# A nanobody against RecX, swap by swap

The target is the regulatory protein RecX from unclassified Candidatus Saccharibacteria.

Target sequence: MKITSITPQQRTEGRYSVYVDGEFALGVGEDELVRLGLYTGQELTGDQLERARAEAEFSKAYQRVVNYISIRPRSEREITDYMRRKSYSVETARAVLDKVKRLQLVDDQAFARSWVEWRQSTTPRSRYQLQQELGQKGVDEETIEEALSGIDENEQVHVARALIDKKGHRYSSRQKLMSYLSRQGFTYDTIQKALDEEAE

Starting nanobody, numbered sequentially along the chain: QVQLQESGGGLVQAGGSLRLSCAASGYTFIFYPMGWYRQAPGKEREFVAAINIVGRTNYADSVKGRFTISRDNAKNTVYLQMNSLKPEDTAVYYCAAREPFDGEYDYWGQGTQVTVSS

Here is the predicted structure of the unmutated complex.
Amino acid sequence: MKITSITPQQRTEGRYSVYVDGEFALGVGEDELVRLGLYTGQELTGDQLERARAEAEFSKAYQRVVNYISIRPRSEREITDYMRRKSYSVETARAVLDKVKRLQLVDDQAFARSWVEWRQSTTPRSRYQLQQELGQKGVDEETIEEALSGIDENEQVHVARALIDKKGHRYSSRQKLMSYLSRQGFTYDTIQKALDEEAE
Amino acid sequence: QVQLQESGGGLVQAGGSLRLSCAASGYTFIFYPMGWYRQAPGKEREFVAAINIVGRTNYADSVKGRFTISRDNAKNTVYLQMNSLKPEDTAVYYCAAREPFDGEYDYWGQGTQVTVSS
Repeated sequence: MKITSITPQQRTEGRYSVYVDGEFALGVGEDELVRLGLYTGQELTGDQLERARAEAEFSKAYQRVVNYISIRPRSEREITDYMRRKSYSVETARAVLDKVKRLQLVDDQAFARSWVEWRQSTTPRSRYQLQQELGQKGVDEETIEEALSGIDENEQVHVARALIDKKGHRYSSRQKLMSYLSRQGFTYDTIQKALDEEAE
Repeated sequence: QVQLQESGGGLVQAGGSLRLSCAASGYTFIFYPMGWYRQAPGKEREFVAAINIVGRTNYADSVKGRFTISRDNAKNTVYLQMNSLKPEDTAVYYCAAREPFDGEYDYWGQGTQVTVSS
């Protein structure tokens, strides 16, 4: 097989289309052209072409995942779900995930701890709500429990009290308010302490 | 609870170099975008440099080519290497961190004085 042309892509600066035997074979960036040693007139085996395609896929997937992380921290599951939605191969997904983990761009322990710190500094949650949110992000139970280890009863009473102050006026009875707080995941003991200190 | 502590400021002659450090504590440093700002007497606080959680950097035009921001995640520290210093660089330099998940609140250090003499 022979590379018959390498042409700039019109809509994507710095990207090229590589044609093999007159037909489109793969898209690459300028750095990939140099690194892979691709040039017009080059002879390729089928194996060499498939390796070039796999390397091009990895480079594209890695760039997109790094951009995804640059917006905000991501859990490991968020990264694997992202790559699945983009239909990258299993081999590419594993290689990209391994790389971003080695670079410490993804770390579920750090993610869970940051999530709890962020939530409790902005819109405080019950311990149960935090557990549910982190579980939805795919963080395992041991990691979640470690991240929640600093959440004690006094902190939870303060969180419940603040929620009563903010939304308590919406409820016509103590029983309805207690039911709401129970649905938010506070324990009965926490709810009682928050309401008793409120009434005083 | 994010706490930031700057160090490395001082008096230096024009053309000299200085390296600022900012030690972070009380949070998960690797997920905080970090930056340096400065405020000269009688002026508004202005952006100098930033580094995001994937290591990408951004600089004010006035310092490009002279200043380099870097981070060491193992030490929870961000650095500002300042070369070819000018009297116009004289200011209090502040380390800043952004919230990792919504970015609407910056944390600030107490600042470190940099004075560049002629």

Every structure and binding outcome here comes from computational prediction, not measurement.

## 1. P100G

Per the model, P100G probably lowers affinity for RecX sharply. In the parent, the best design so far, P100 of CDR3 rests against target P73. With glycine there, the nanobody cannot be placed reliably. Glycine both removes the ring and frees the backbone, so the loop may lose its shape along with a contact. The starting design remains the parent.

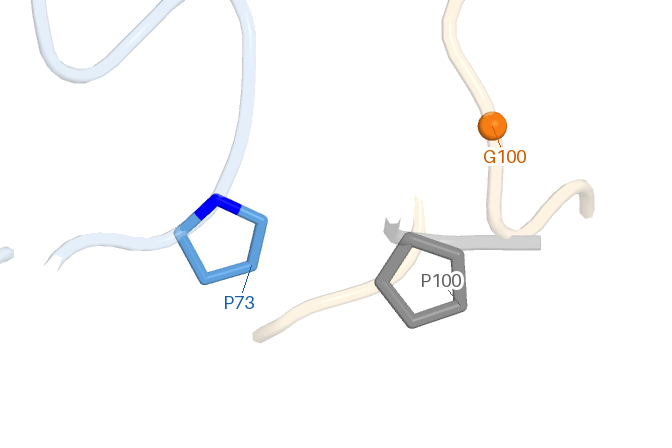
P100G laid onto the parent's pose near target P73, with the old side chain in gray, the new residue in orange and target residues in blue. These views use one predicted model apiece and draw its polar contacts as dashes; some don't hold up in repeat predictions, and the text doesn't count them.

## 2. V54F

The V54F candidate is one to drop: it is predicted to bind far worse. V54, in CDR2, sits among target V66, I69, S70 and L105, a mostly nonpolar patch. Phenylalanine keeps the hydrophobic character, yet no dependable pose emerges. The likely reading is that the ring is too bulky for a space that suits valine.

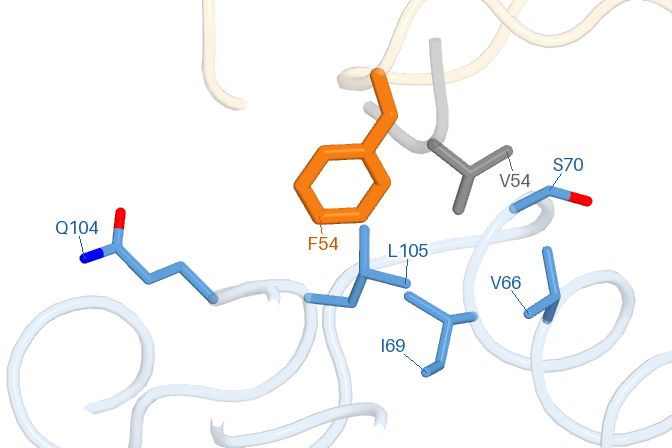
V54F beside target V66, I69, S70, Q104 and L105.

## 3. Y27F + I30R

In the modelled complex, Y27F + I30R is an affinity-enhancing change. Both swaps lie in CDR1. Position 27 only grazes target E117, with or without its hydroxyl. I30 just brushes target Q104 and A110, whereas R30 forms a salt bridge with target D107, lies against Q104 and hydrogen-bonds to its backbone, despite the like charge of target R113 nearby.

Elsewhere, binder E99 gains a hydrogen bond to target S121, and binder D102 loses one to target W118. The arginine's polar contacts offer a plausible explanation, but the swaps come together, so neither can take the credit alone. This candidate becomes the parent.

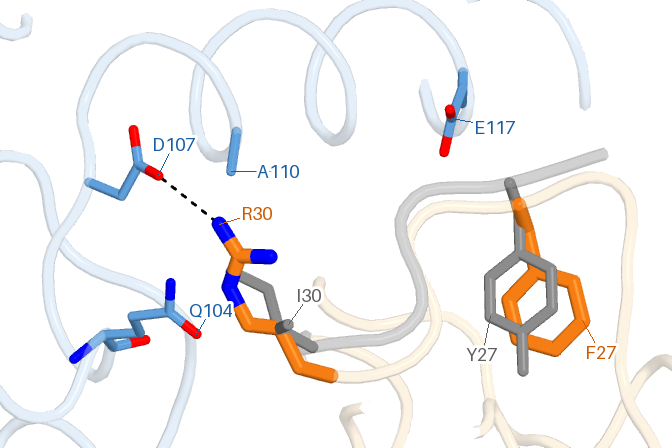
Y27F + I30R with target Q104, D107, A110 and E117.

## 4. V54A

The model suggests that V54A greatly weakens binding, and the parent stays. Valine's branched side chain meets target V66, I69 and S70; trimmed to a methyl group, it leaves the nanobody without a convincing pose. Since both a smaller and a larger residue fare badly, this patch seems to select for fit as well as hydrophobicity.

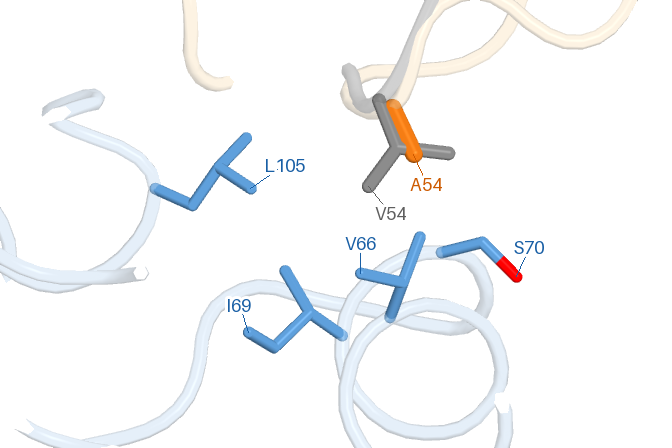
V54A beside target V66, I69, S70 and L105.

## 5. N52G

N52G is discarded, with much poorer predicted binding. N52 in CDR2 makes only glancing contact with target S70, and glycine makes no consistent contact at all. So small a loss does not explain the result. The asparagine may help hold CDR2 in shape, a job that flexible glycine would do poorly.

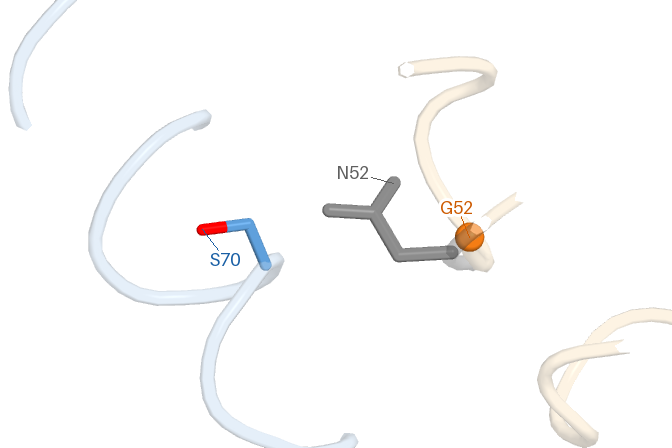
N52G near target S70.

## 6. T28A

For the computed complex, T28A is a strongly affinity-reducing swap. T28 in CDR1 leans on target A110 and hydrogen-bonds to target E117. Alanine does neither and merely skims target S114. Threonine appears to suit this helix by offering both a small packing surface and a hydroxyl for the carboxylate, and it is retained.

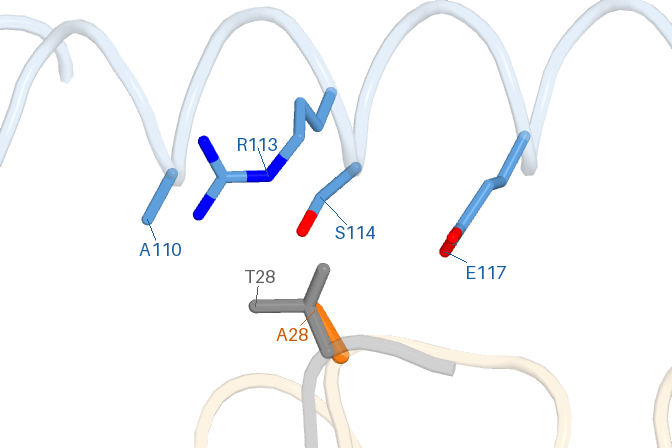
T28A with target A110, R113, S114 and E117.

## 7. F31L

According to the model, F31L probably lowers affinity. The F31 ring in CDR1 lies against target P73, A110 and F111. Leucine settles on target S114 instead, and the whole pose shifts. Binder Y32 and P100 now reach target W118, and binder I53 reaches target R72. In exchange, binder R30 loses its salt bridge to target D107, and binder V54 leaves target V66 and I69.

The new contacts apparently fail to repay the lost ones, a reminder that a conservative-looking swap can rearrange an interface. The parent keeps F31.

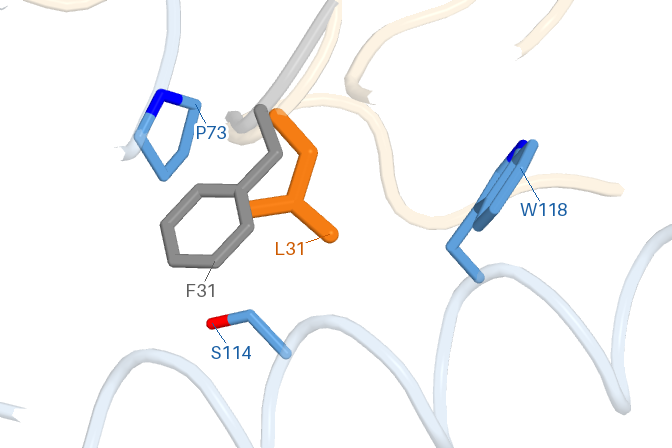
F31L, with the parent laid onto the new pose, near target P73, S114 and W118.

## 8. N58K

The N58K candidate is a keeper, predicted to bind better. Position 58, in CDR2, has no persistent contact with RecX as either asparagine or lysine, so the contacts do not explain the gain. An effect of the added charge or of local conformation is possible, but that is conjecture. K58 joins F27 and R30 in the parent.

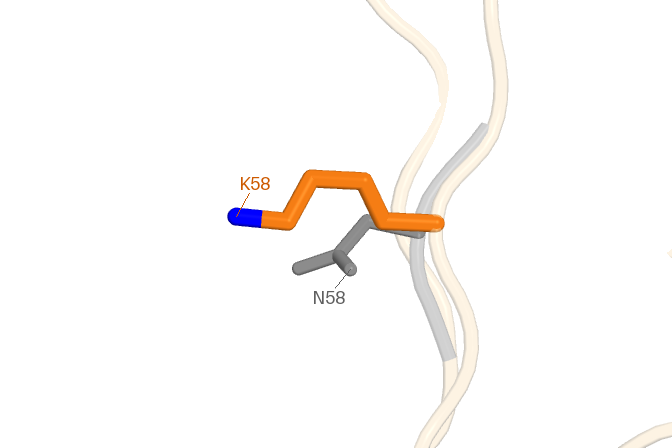
N58K, with no target residue close enough to be drawn.

## 9. F101I

In the predicted complex, F101I is a change that reduces affinity severely, and it is not kept. F101 in CDR3 nestles among target P73, F111, S114, W115 and W118, a site rich in aromatic rings. With isoleucine, no trustworthy binding mode is found. A branched aliphatic side chain probably cannot replace the reach and flat face of the phenyl ring.

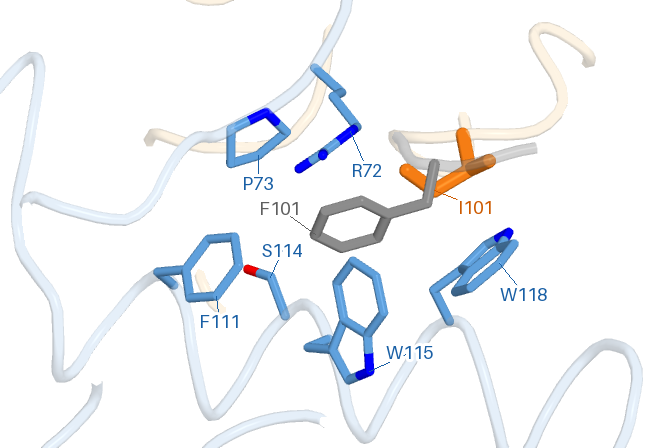
F101I among target R72, P73, F111, S114, W115 and W118.

## 10. Y32H

Per the model, Y32H probably leaves affinity about where it is. In this comparison, tyrosine and histidine at this CDR1 position both sit at the limit of contact with target E117. Exchanging one polar ring for another seems to matter little there, and the parent keeps Y32.

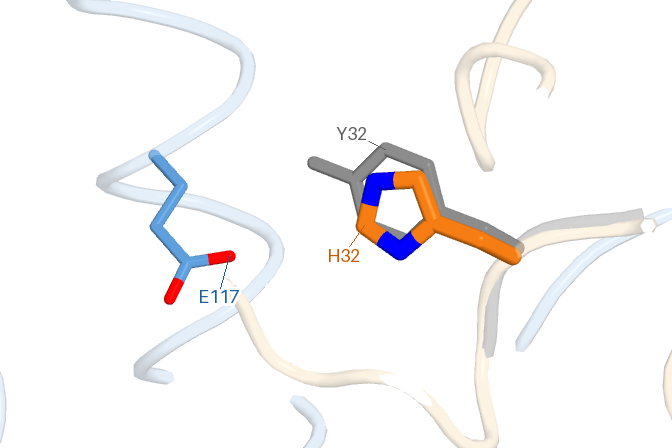
Y32H near target E117.

## 11. I53L

I53L is set aside, as it is expected to bind worse. I53 in CDR2 presses against target I69 and P73. Leucine keeps both partners and adds target S70, so lost contacts are not the explanation. Isoleucine branches closer to the backbone, which may give a better fit or a steadier loop. Touching more of the target does not guarantee an improvement.

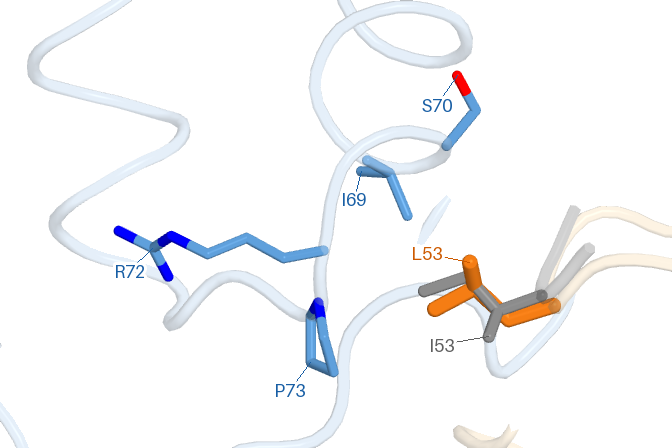
I53L with target I69, S70, R72 and P73.

## 12. V54Y

For the nanobody modelled with RecX, V54Y carries a large affinity penalty. Valine's seat among target V66, I69, S70 and L105 gives way to an uncertain pose. Tyrosine brings the bulk of phenylalanine plus a hydroxyl that needs a partner. Together with V54F and V54A, this points to a narrow size preference, and V54 stays.

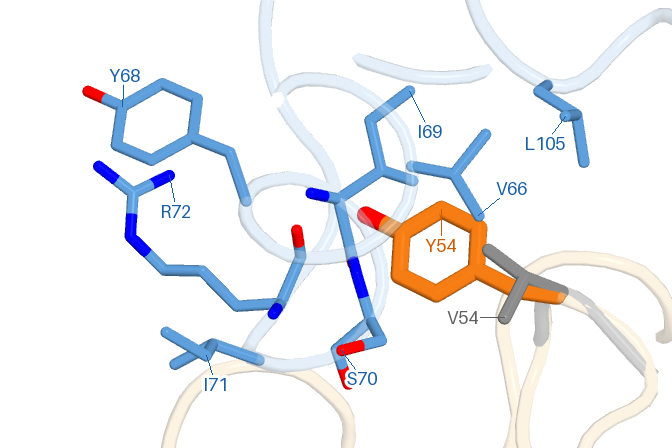
V54Y laid onto the parent's pose, with target residues including V66, I69, S70 and L105.

## 13. E99Y

The model indicates that E99Y probably boosts affinity. E99 in CDR3 lies along target W118 and hydrogen-bonds to target S121. Tyrosine gives up that bond but spreads across target W118, S121 and T122, while binder F31 picks up contact with target L105.

A broad ring is plausibly a better neighbor for tryptophan than a carboxylate, which is costly to shield from water. Y99 is carried forward in the new parent.

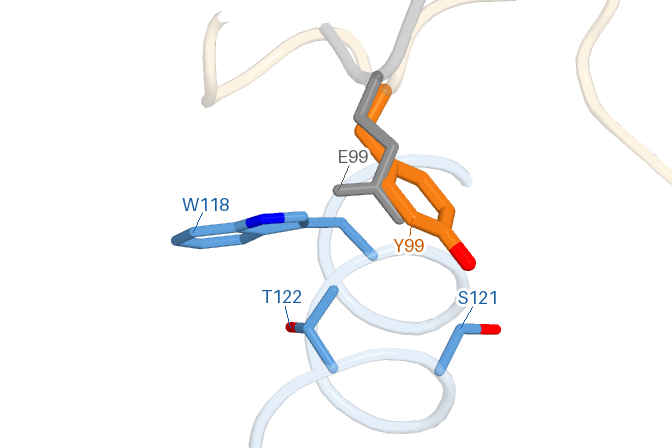
E99Y against target W118, S121 and T122.

## 14. T28S + Y99F

The T28S + Y99F candidate is dropped for weaker predicted binding. In CDR1, S28 preserves both the backbone and side-chain hydrogen bonds with target E117 but, lacking threonine's methyl, no longer meets target A110. In CDR3, F99 covers target W118, S121 and T122 just as tyrosine does. Binder R30 also gains packing against target Q104.

The cost could come from the missing methyl, the missing tyrosine hydroxyl or both; this candidate cannot separate them.

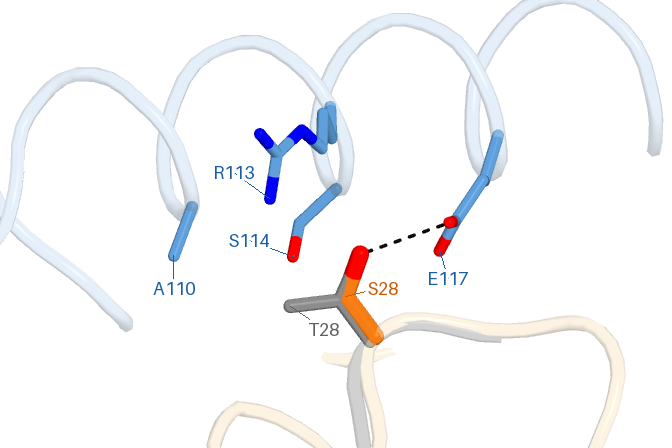
T28S with target A110, R113, S114 and E117.

## 15. F31Q + R56T

In the computed complex, F31Q + R56T is roughly affinity-neutral. In CDR1, Q31 holds on to target P73, A110 and S114 but gives up the ring's contacts with target L105 and F111. In CDR2, R56 hydrogen-bonds to target N67, whereas T56 finds no lasting partner.

The contacts do not show why these losses cost so little, and one swap could be masking the other. Still, binder position 31 evidently need not be aromatic in this setting, so leucine's earlier trouble may reflect its particular shape. The parent is unchanged.

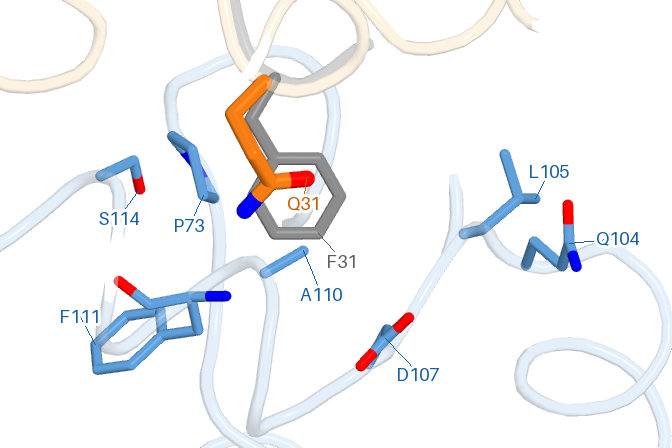
F31Q among target residues including P73, L105, A110, F111 and S114.

## 16. F101V

By the model's estimate, F101V probably lowers affinity, so F101 remains. The parent's ring touches target R72, P73, F111, S114, W115 and W118, of which valine reaches only R72 and W118. Binder P100 gains contact with target R72, while binder Y99 slips off target T122.

As with isoleucine, a shorter aliphatic group seems unable to fill the site. The penalty is milder here, but the parents differ, so this does not establish that valine fits better than isoleucine.

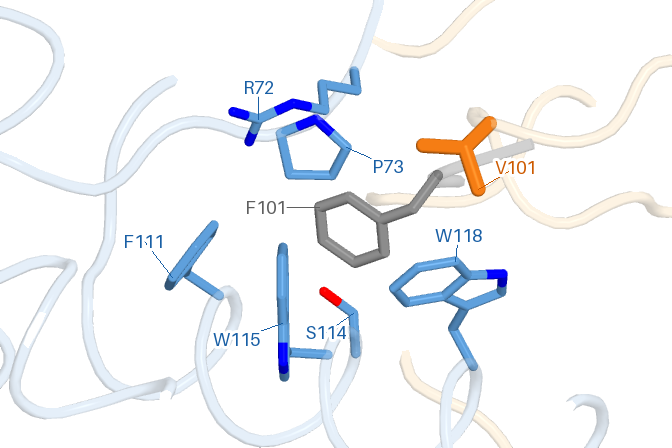
F101V among target R72, P73, F111, S114, W115 and W118.

## 17. F27N

F27N is passed over, since it is predicted to bind worse. Neither residue does much directly: F27 grazes target E117, and N27 grazes target R113. The changes show up in its CDR1 neighbors. Binder T28 gains contact with target R113 but loses both its packing against target A110 and its backbone hydrogen bond with target E117. Binder F31 loses target L105. The ring at position 27 may therefore brace the loop so that other residues can engage.

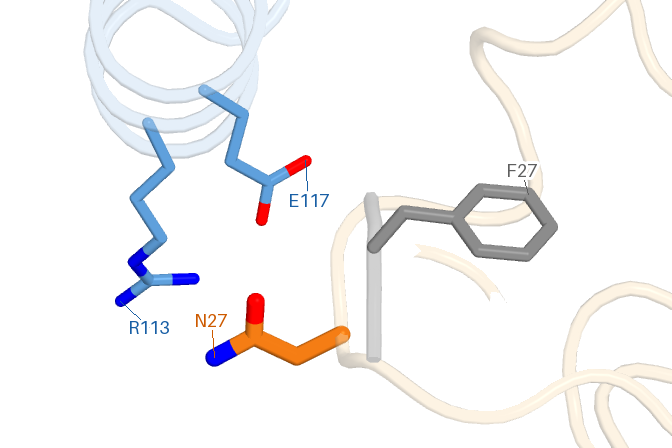
F27N, with the parent laid onto the new pose, near target R113 and E117.

## The resulting design

The best design overall is candidate 13, which carries Y27F + I30R + N58K + E99Y. It is predicted to bind far better than the starting nanobody, and its interface is modelled with confidence.

Final sequence: QVQLQESGGGLVQAGGSLRLSCAASGFTFRFYPMGWYRQAPGKEREFVAAINIVGRTKYADSVKGRFTISRDNAKNTVYLQMNSLKPEDTAVYYCAARYPFDGEYDYWGQGTQVTVSS

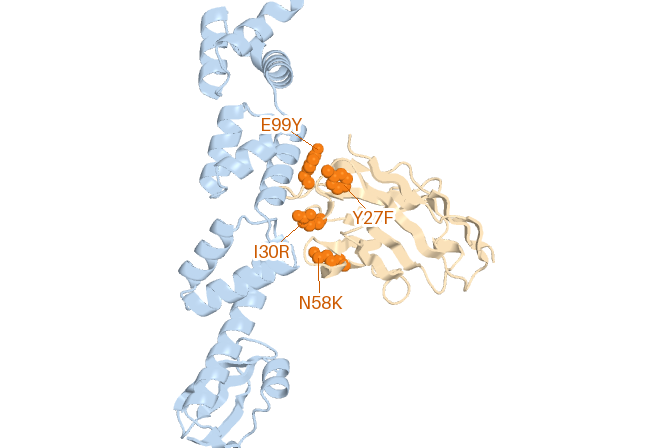
The whole final complex, with RecX in pale blue, the nanobody in pale orange and the side chains that differ from the start as orange spheres.

## What RecX wants from a binder

In CDR3, the predictions favor aromatic side chains around target W118. Binder F101 fills the site that W118 forms with target R72, P73, F111, S114 and W115, while binder Y99 extends the contact to target S121 and T122. Between the two rings, P100 rests on target P73 and probably stiffens the loop. Binder D102 and Y107 add hydrogen bonds to target W118 and S121, respectively, though neither is tested by a swap.

In CDR2, they favor compact, beta-branched hydrophobic residues: I53 against target I69 and P73, and V54 among target V66, I69, S70 and L105. Binder N52 and K58 are also preferred, for reasons the contacts do not reveal.

In CDR1, they favor T28, which pairs a hydroxyl for target E117 with packing against target A110. Binder F27 and R30 are favored as a pair, with the arginine bridging to target D107. Binder F31 packs broadly, although glutamine is tolerated there alongside R56T, and position 32 accepts histidine.

The predictions argue against making binder V54 aromatic or cutting it to alanine, replacing F101 with a branched aliphatic residue, putting glycine at 52 or 100, and reducing T28 to alanine. They also disfavor leucine at binder positions 31 and 53 and asparagine at 27. Neither a similar side chain nor a position with little target contact should be assumed to make a harmless swap.